Designing a minibinder for a DUF2493 domain protein

The target is a DUF2493 domain-containing protein from Hyphomicrobiales: MRILVCGGRTFGNLPRDIEPGALPQLQAKARAERDLVNSTLTRLHQQYHFTVLIQGGQRGADYWAKKWAERHGVPVIEFKANRYPNGRRHGVDRSAGPRRNALMIADGKPDRVIAFPGGKGTASMLAIARAAGAEIQRIPAKEATEVA

The starting binder is a 71-residue miniprotein: QSLLAYMDPDSLEMLLYGIREARRAQNPDDPDGNNVPPDDPDDKNAVPSPDSPPEELAELERQVRAALAAQ

Modelled complex:
Amino acid sequence: MRILVCGGRTFGNLPRDIEPGALPQLQAKARAERDLVNSTLTRLHQQYHFTVLIQGGQRGADYWAKKWAERHGVPVIEFKANRYPNGRRHGVDRSAGPRRNALMIADGKPDRVIAFPGGKGTASMLAIARAAGAEIQRIPAKEATEVA
Amino acid sequence: QSLLAYMDPDSLEMLLYGIREARRAQNPDDPDGNNVPPDDPDDKNAVPSPDSPPEELAELERQVRAALAAQ
Repeated sequence: MRILVCGGRTFGNLPRDIEPGALPQLQAKARAERDLVNSTLTRLHQQYHFTVLIQGGQRGADYWAKKWAERHGVPVIEFKANRYPNGRRHGVDRSAGPRRNALMIADGKPDRVIAFPGGKGTASMLAIARAAGAEIQRIPAKEATEVA
Repeated sequence: QSLLAYMDPDSLEMLLYGIREARRAQNPDDPDGNNVPPDDPDDKNAVPSPDSPPEELAELERQVRAALAAQ
């Protein structure tokens, strides 16, 4: 099975500007998000036997999925965006991300798209995948559960 | 008092990855630098701006590598 992973650029990561006293809670949250990537991909790999993992070369879900694939011997295909075709001082091409996402479907040819929690970029990736008729599985955020 | 000493290895690895991305973005001849998204206040990753002074990014990379080695 050819799998495409997407999700937020902050998923599994520490935020900017951390108050020192907040670090343990923020690390626990980031660790739980990374554990969700790892456990989800491990379970689906056992079920579907991944032949390749496709991801968008961003931080967050893309990065952690890539690290998972490397540890599990699953080949990775990475699609990078050309956001600054004329150099950073000449401005950003805001269509580069959507074009990269279209290529992930057209050239990557995933059998299934796995979406971890994310923002506008993840929503845009899913819209492209739906329009192409790809099979989509959305993974809800799993919060820490207090055991009573 | 560096938060780096209290960060777990995975978070340090992600920070190192982000620093290296920012440094690639400072090199106009590096095509991989074009993948780095613009600095976005809503993107709350703990990663320095590619507009940071190059020597500050180099020093931060050294510090993160030292923190990883101390794990």

The site spans the target's loops at R9–I18, G56–G60 and K80–V92, along with helical residues including L23, Q27, R31, R34, Y63 and W64. It is rich in arginine, with some hydrophobic patches. The binder meets it with its opening loop, its first helix and the long loop that follows. All structures and binding effects here are computational predictions, with no experimental measurements behind them.

1. What do S11F, N45Y and P50D do to the starting design? Result: Predicted binding is weaker. Binder F11 touches more of the target, and binder D50 forms a salt bridge with target R88. Binder Y45 hydrogen-bonds to target R59 but gives up the asparagine's bonds to target R9, N13 and R16, which may outweigh the gains.

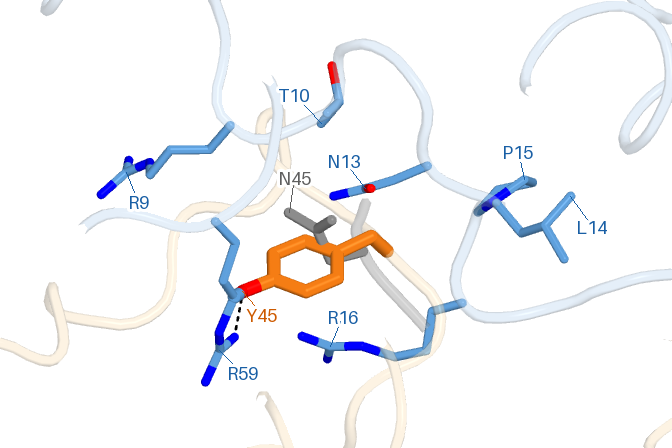
N45Y near target R9, N13, R16 and R59, with the old side chain gray, the new one orange and target residues blue, as in every close-up. Here and below, any dashes link polar atoms that lie close in one sampled model; a bond that most other predictions lack is treated as absent in the text.

2. How does a candidate with E21F and G33A fare? Result: It is predicted to bind worse. Binder F21 rests against target R59, where glutamate made a salt bridge, and binder M14 loses touch with target R59 and Y63. Position 33 only grazes the target either way, so the cost may lie in the helix.

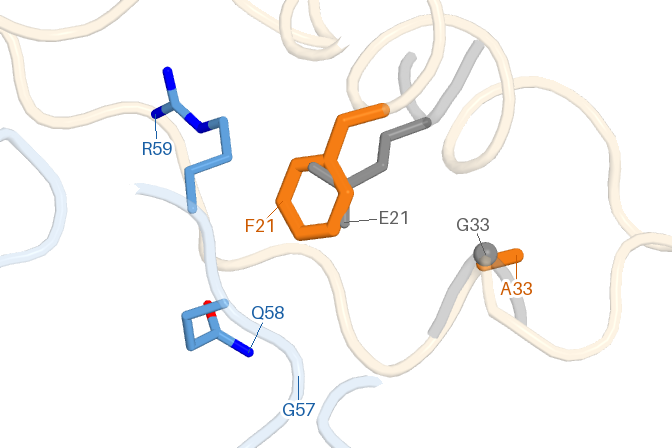
E21F and G33A, with target G57, Q58 and R59.

3. What about Y17Q with E21I? Result: Predicted binding is reduced. Binder Q17 still meets target Y63, though without an aromatic ring, while I21 drops the salt bridge to target R59 and finds no lasting partner. Either edit could be responsible.

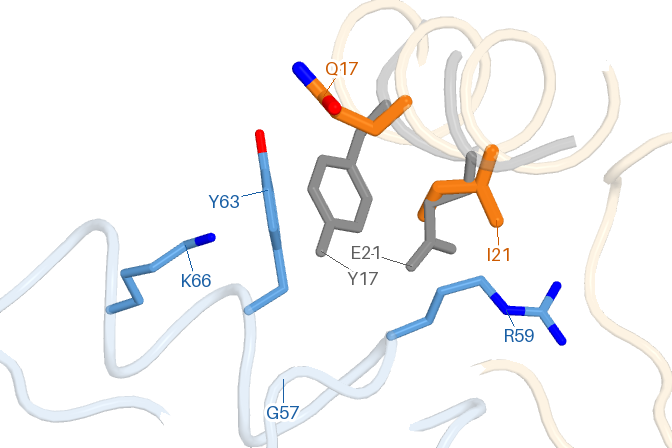
Y17Q and E21I, with target R59, Y63 and K66.

4. Do A25N and P38K make a difference? Result: Predicted binding is essentially unchanged, and neither is kept. Binder N25 adds a hydrogen bond to target R88, but K38 loses the proline's contact with target V92, and some polar contacts of binder D32 and N35 disappear. Gains and losses may cancel.

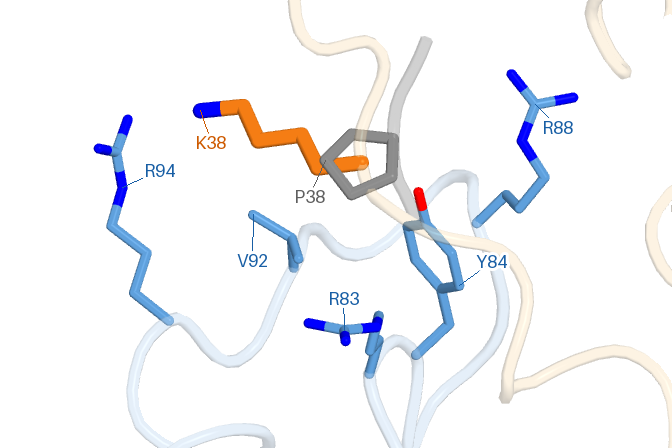
P38K, with target R83, Y84 and V92.

5. What happens with D10S and D43M? Result: Predicted binding stays about level, so the starting design remains in place. The binder gives up salt bridges to target R34 and R59, yet S10 still lies against target R34 and W64, and M43 meets target R9. New backbone bonds to target R16 may compensate.

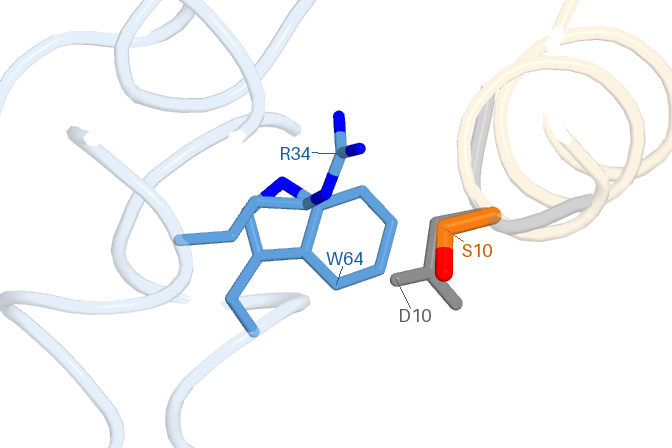
D10S, with target R34 and W64.

6. What is the effect of M14E, Y17R and N35D? Result: The candidate is predicted to bind far worse. Binder E14 and D35 gain salt bridges to target R59 and K80, but D35 loses the asparagine's hydrogen bonds to target G57, Q58 and A81. Binder E14 and R17 also put charges against target Y63. Both the broken network and the cost of stripping water from those charges could contribute.

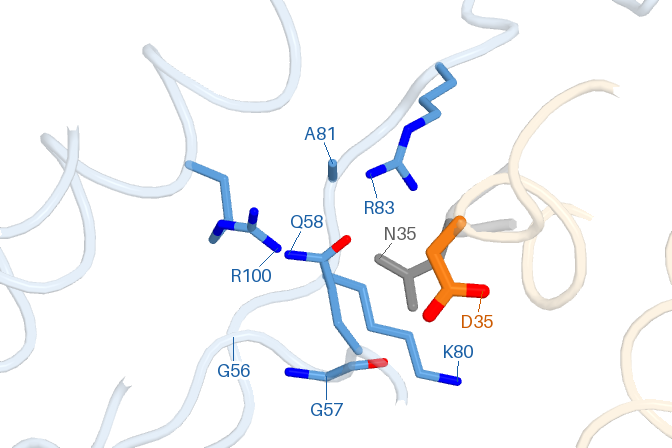
N35D, with target G57, Q58, K80 and A81.

7. How do K44H and A46Y compare with the start? Result: Predicted binding is stronger, making this the best design so far. Binder Y46 keeps the backbone hydrogen bond with target L14 and extends its contact to target R16 and I18, beyond alanine's reach. Binder H44 lies against target R16 in place of a backbone bond. Broader coverage of this loop plausibly helps, though the edits share the credit.

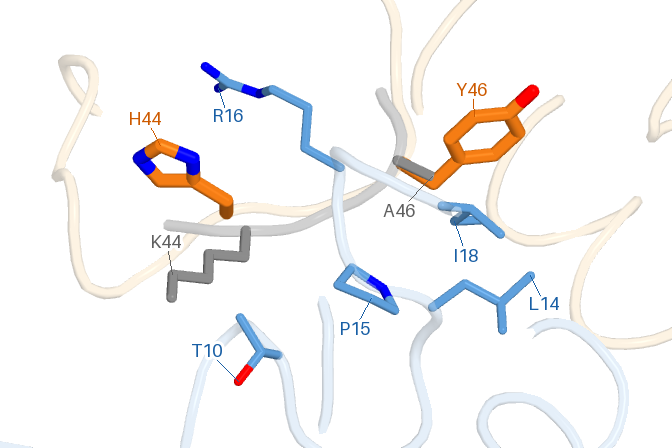
A46Y and K44H, with target L14, R16 and I18.

8. What follows from adding L3T, E21K and V36G? Result: The trio is predicted to weaken binding. Binder T3 loses leucine's hydrophobic contact with target I18 and P20. Binder K21 trades the salt bridge with target R59 for a hydrogen bond to the target G57 backbone. Glycine at 36 loses only faint contacts but may loosen the binder's loop.

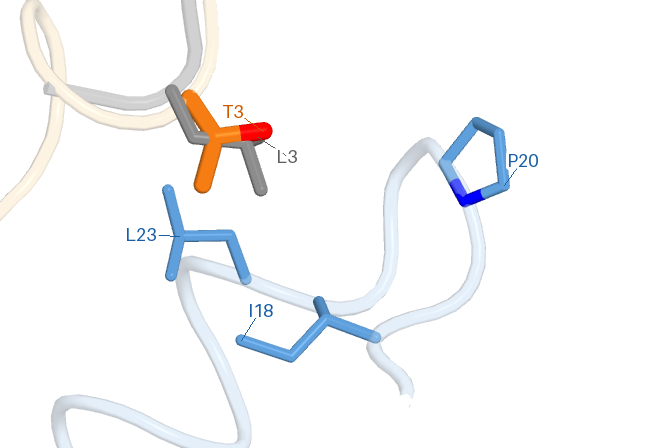
L3T, with target I18, P20 and L23.

9. How does the pair M7F and P37A perform? Result: Predicted binding is reduced. Binder F7 reaches beyond target L14 to I18 and L23, but A37 loses the proline's contact with target R9, and binder E21 loses its salt bridge. Removing a rigid proline may cost more than the ring gains.

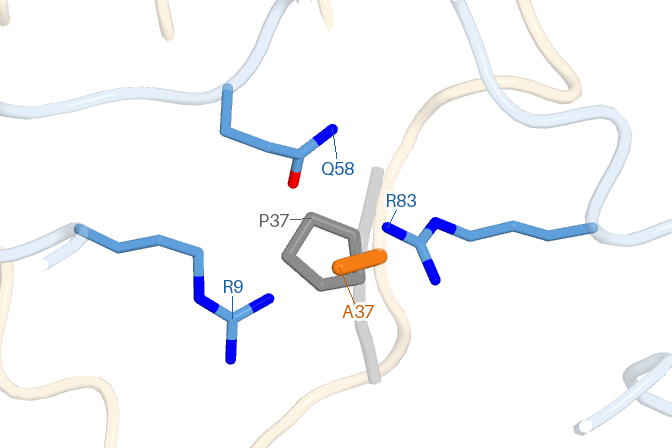
P37A, with target R9, Q58 and R83.

10. And M7F together with D32N and N45D? Result: Predicted binding is improved, and all three enter the best design so far. Binder F7 again covers target L14, I18 and L23. Binder D45 keeps the hydrogen bond to target N13 and forms a salt bridge with target R59, as binder E21 lets go of that arginine. Binder N32 forgoes the salt bridge to target K80. Since M7F also appears in candidate 9, its companions evidently matter.

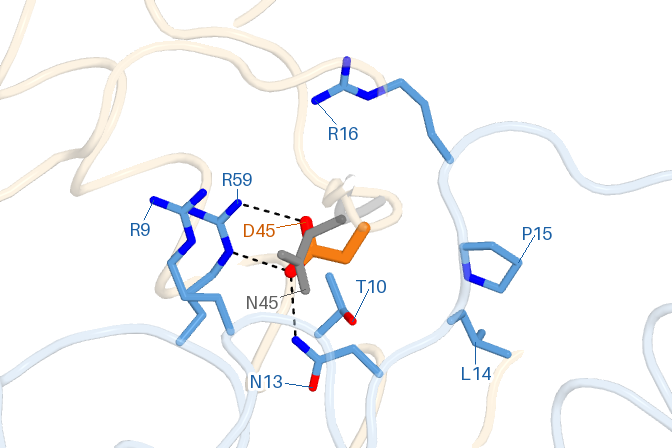
N45D, with target T10, N13, R16 and R59.

11. What do D10V and N35E bring? Result: This candidate is predicted to bind worse. Binder V10 still touches target R34 and W64 but cannot form a salt bridge. Binder E35 loses the hydrogen bonds to target G57, Q58, A81 and R83. Because candidate 5 tolerates losing the charge at 10, position 35 is the likelier cause.

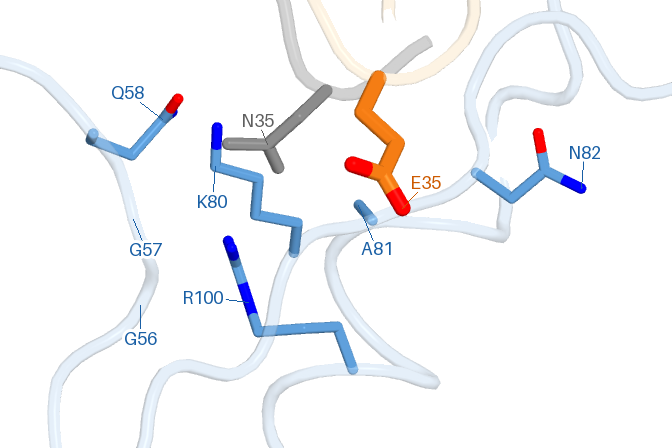
N35E, with target G57, Q58, K80 and A81.

12. Where do L3N, D8W and D45S lead? Result: Predicted binding is much weaker. Binder N3 leaves the hydrophobic patch at target I18, P20 and L23. Binder W8 lies along target Q27, A28 and R31 without the aspartate's salt bridges to target R31 and R34, and S45 loses the bridge to target R59. With several regions disturbed, the blame cannot be divided.

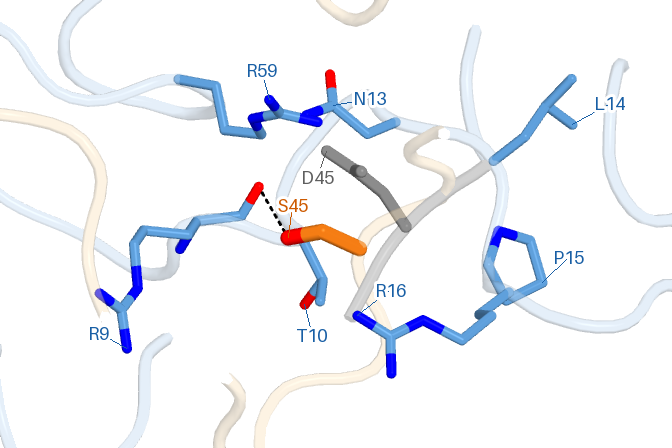
D45S, with target R9, N13 and R59.

13. What comes of D8N with E21I? Result: Predicted binding is greatly reduced. Binder N8 is about the size of aspartate and keeps the backbone bond to target Q27, but the salt bridges to target R31 and R34 vanish. Binder E21 is by now only brushing the target, so the missing charge at 8 is the more probable explanation.

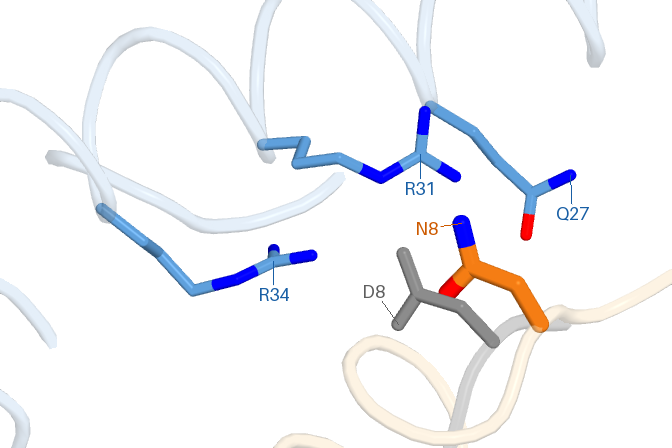
D8N, with target Q27, R31 and R34.

14. How do D8R and D40A fare? Result: They are predicted to weaken binding sharply. No reliable arrangement of the complex emerges, so the new contacts cannot be read. The edits remove aspartates that paired with target R31, R34 and R9, and an arginine at binder position 8 would be expected to repel the first two.

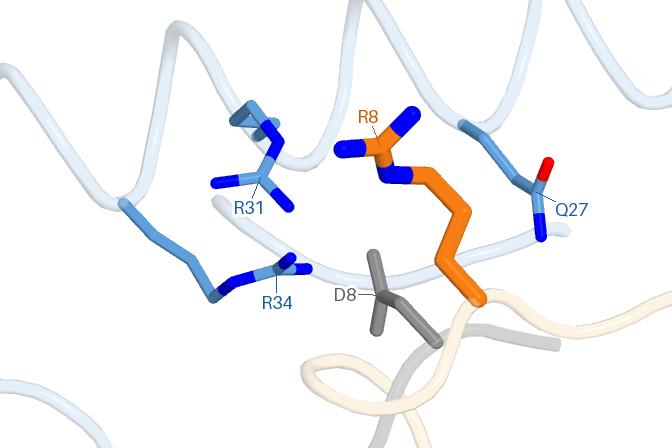
D8R, with target Q27, R31 and R34.

15. What changes with E21D and N32I? Result: Predicted binding is weaker. Both binder positions have at most a glancing contact before and after. Elsewhere, binder D39 and H44 lose contacts with target R16, while binder D43 gains a salt bridge to target R59. The contacts do not clearly explain the outcome.

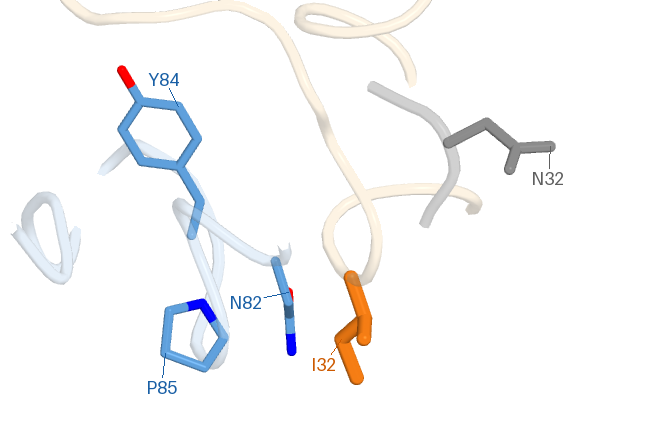
N32I, with target N82, Y84 and P85, the old binder being overlaid on the new pose.

16. What is the outcome of Y17F and P50A? Result: The candidate is predicted to bind better and becomes the best design so far. Binder F17 stays against target R59 and Y63 but loses a hydrogen bond to target K66, and A50 largely withdraws from target R88. Binder N35 gains a bond to the target G56 backbone, and binder D43 pairs with target R59. The benefit may be indirect, since neither edited residue adds a contact.

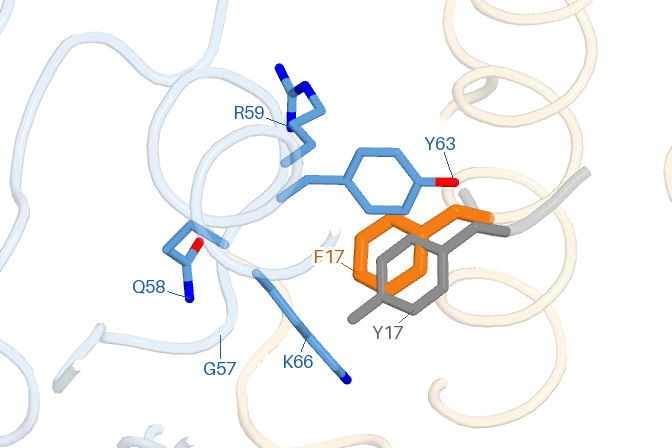
Y17F, with target R59, Y63 and K66.

17. What about F7W and Y46R? Result: Predicted binding is far weaker. Binder W7 touches the same target residues as phenylalanine, namely L14, I18 and L23. Binder R46, however, only skims the target loop, losing the tyrosine's close fit and its backbone bond to target L14. A positive charge near target R16 makes Y46R the main suspect, although W7 could also crowd its neighbors.

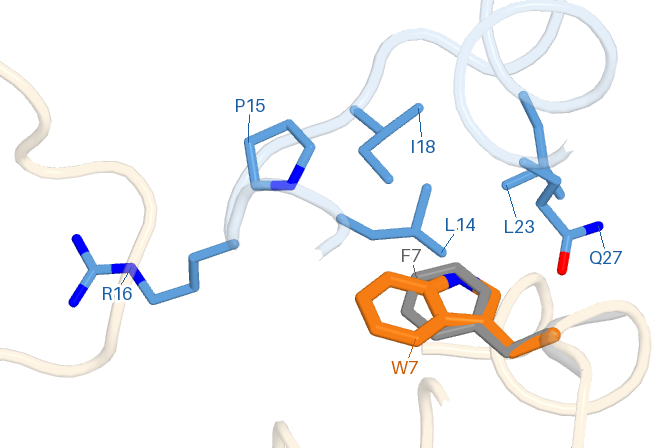
F7W, with target L14, I18 and L23.

18. What do N35E and D43A do? Result: Predicted binding is reduced. Binder E35 forms a salt bridge with target R88, abandoning the asparagine's network with target G56, G57, Q58, A81, R83 and R100. Binder A43 loses salt bridges to target R9 and R59. As in candidates 6 and 11, an acid seems a poor substitute for the amide at 35.

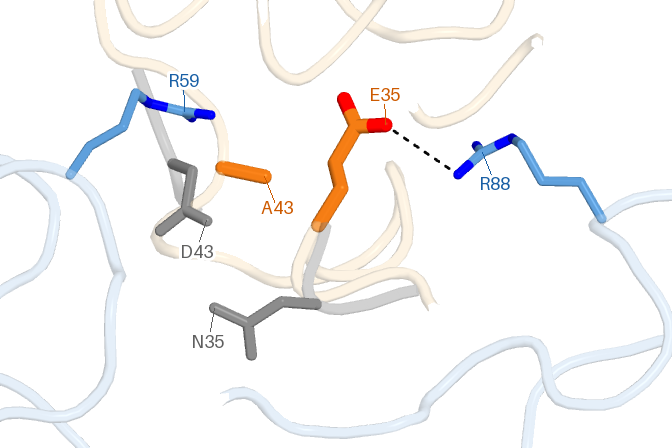
N35E and D43A, with target R59 and R88, the old binder being overlaid on the new pose.

The best design overall is candidate 16, carrying M7F, Y17F, D32N, K44H, N45D, A46Y and P50A. It is predicted to bind far better than the start, and its modelled interface is a confident one.

Its sequence is: QSLLAYFDPDSLEMLLFGIREARRAQNPDDPNGNNVPPDDPDDHDYVPSADSPPEELAELERQVRAALAAQ

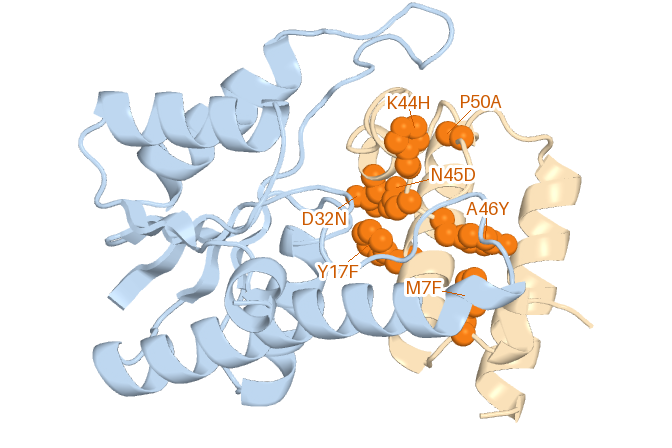
The whole final complex, with the target pale blue, the binder pale orange and side chains that differ from the start as orange spheres.

What does this target want from a binder? The predictions favor hydrophobic cover for target L14, I18, P20 and L23, supplied by binder L3, F7 and Y46. They also favor binder M14 and an aromatic ring at 17 against target R59 and Y63, with binder P37 beside target R9.

They favor acids placed at particular arginines. The clearest is binder D8 between target R31 and R34, since every candidate replacing it has much weaker predicted binding. Binder D45 suits target N13 and R59, and binder D40 and D43 pair with target R9. The charges at binder positions 10 and 32 appear more dispensable.

Negative charge is not favored everywhere. Binder position 35 appears to need asparagine, whose amide can donate hydrogen bonds to the target backbone as a carboxylate cannot, while binder N34 holds target N82–Y84. The predictions argue against acids at 35, arginine at 8 or 46, small polar residues at 3, and tyrosine or serine at 45. Because every candidate combines edits, these preferences are inferences from patterns across candidates.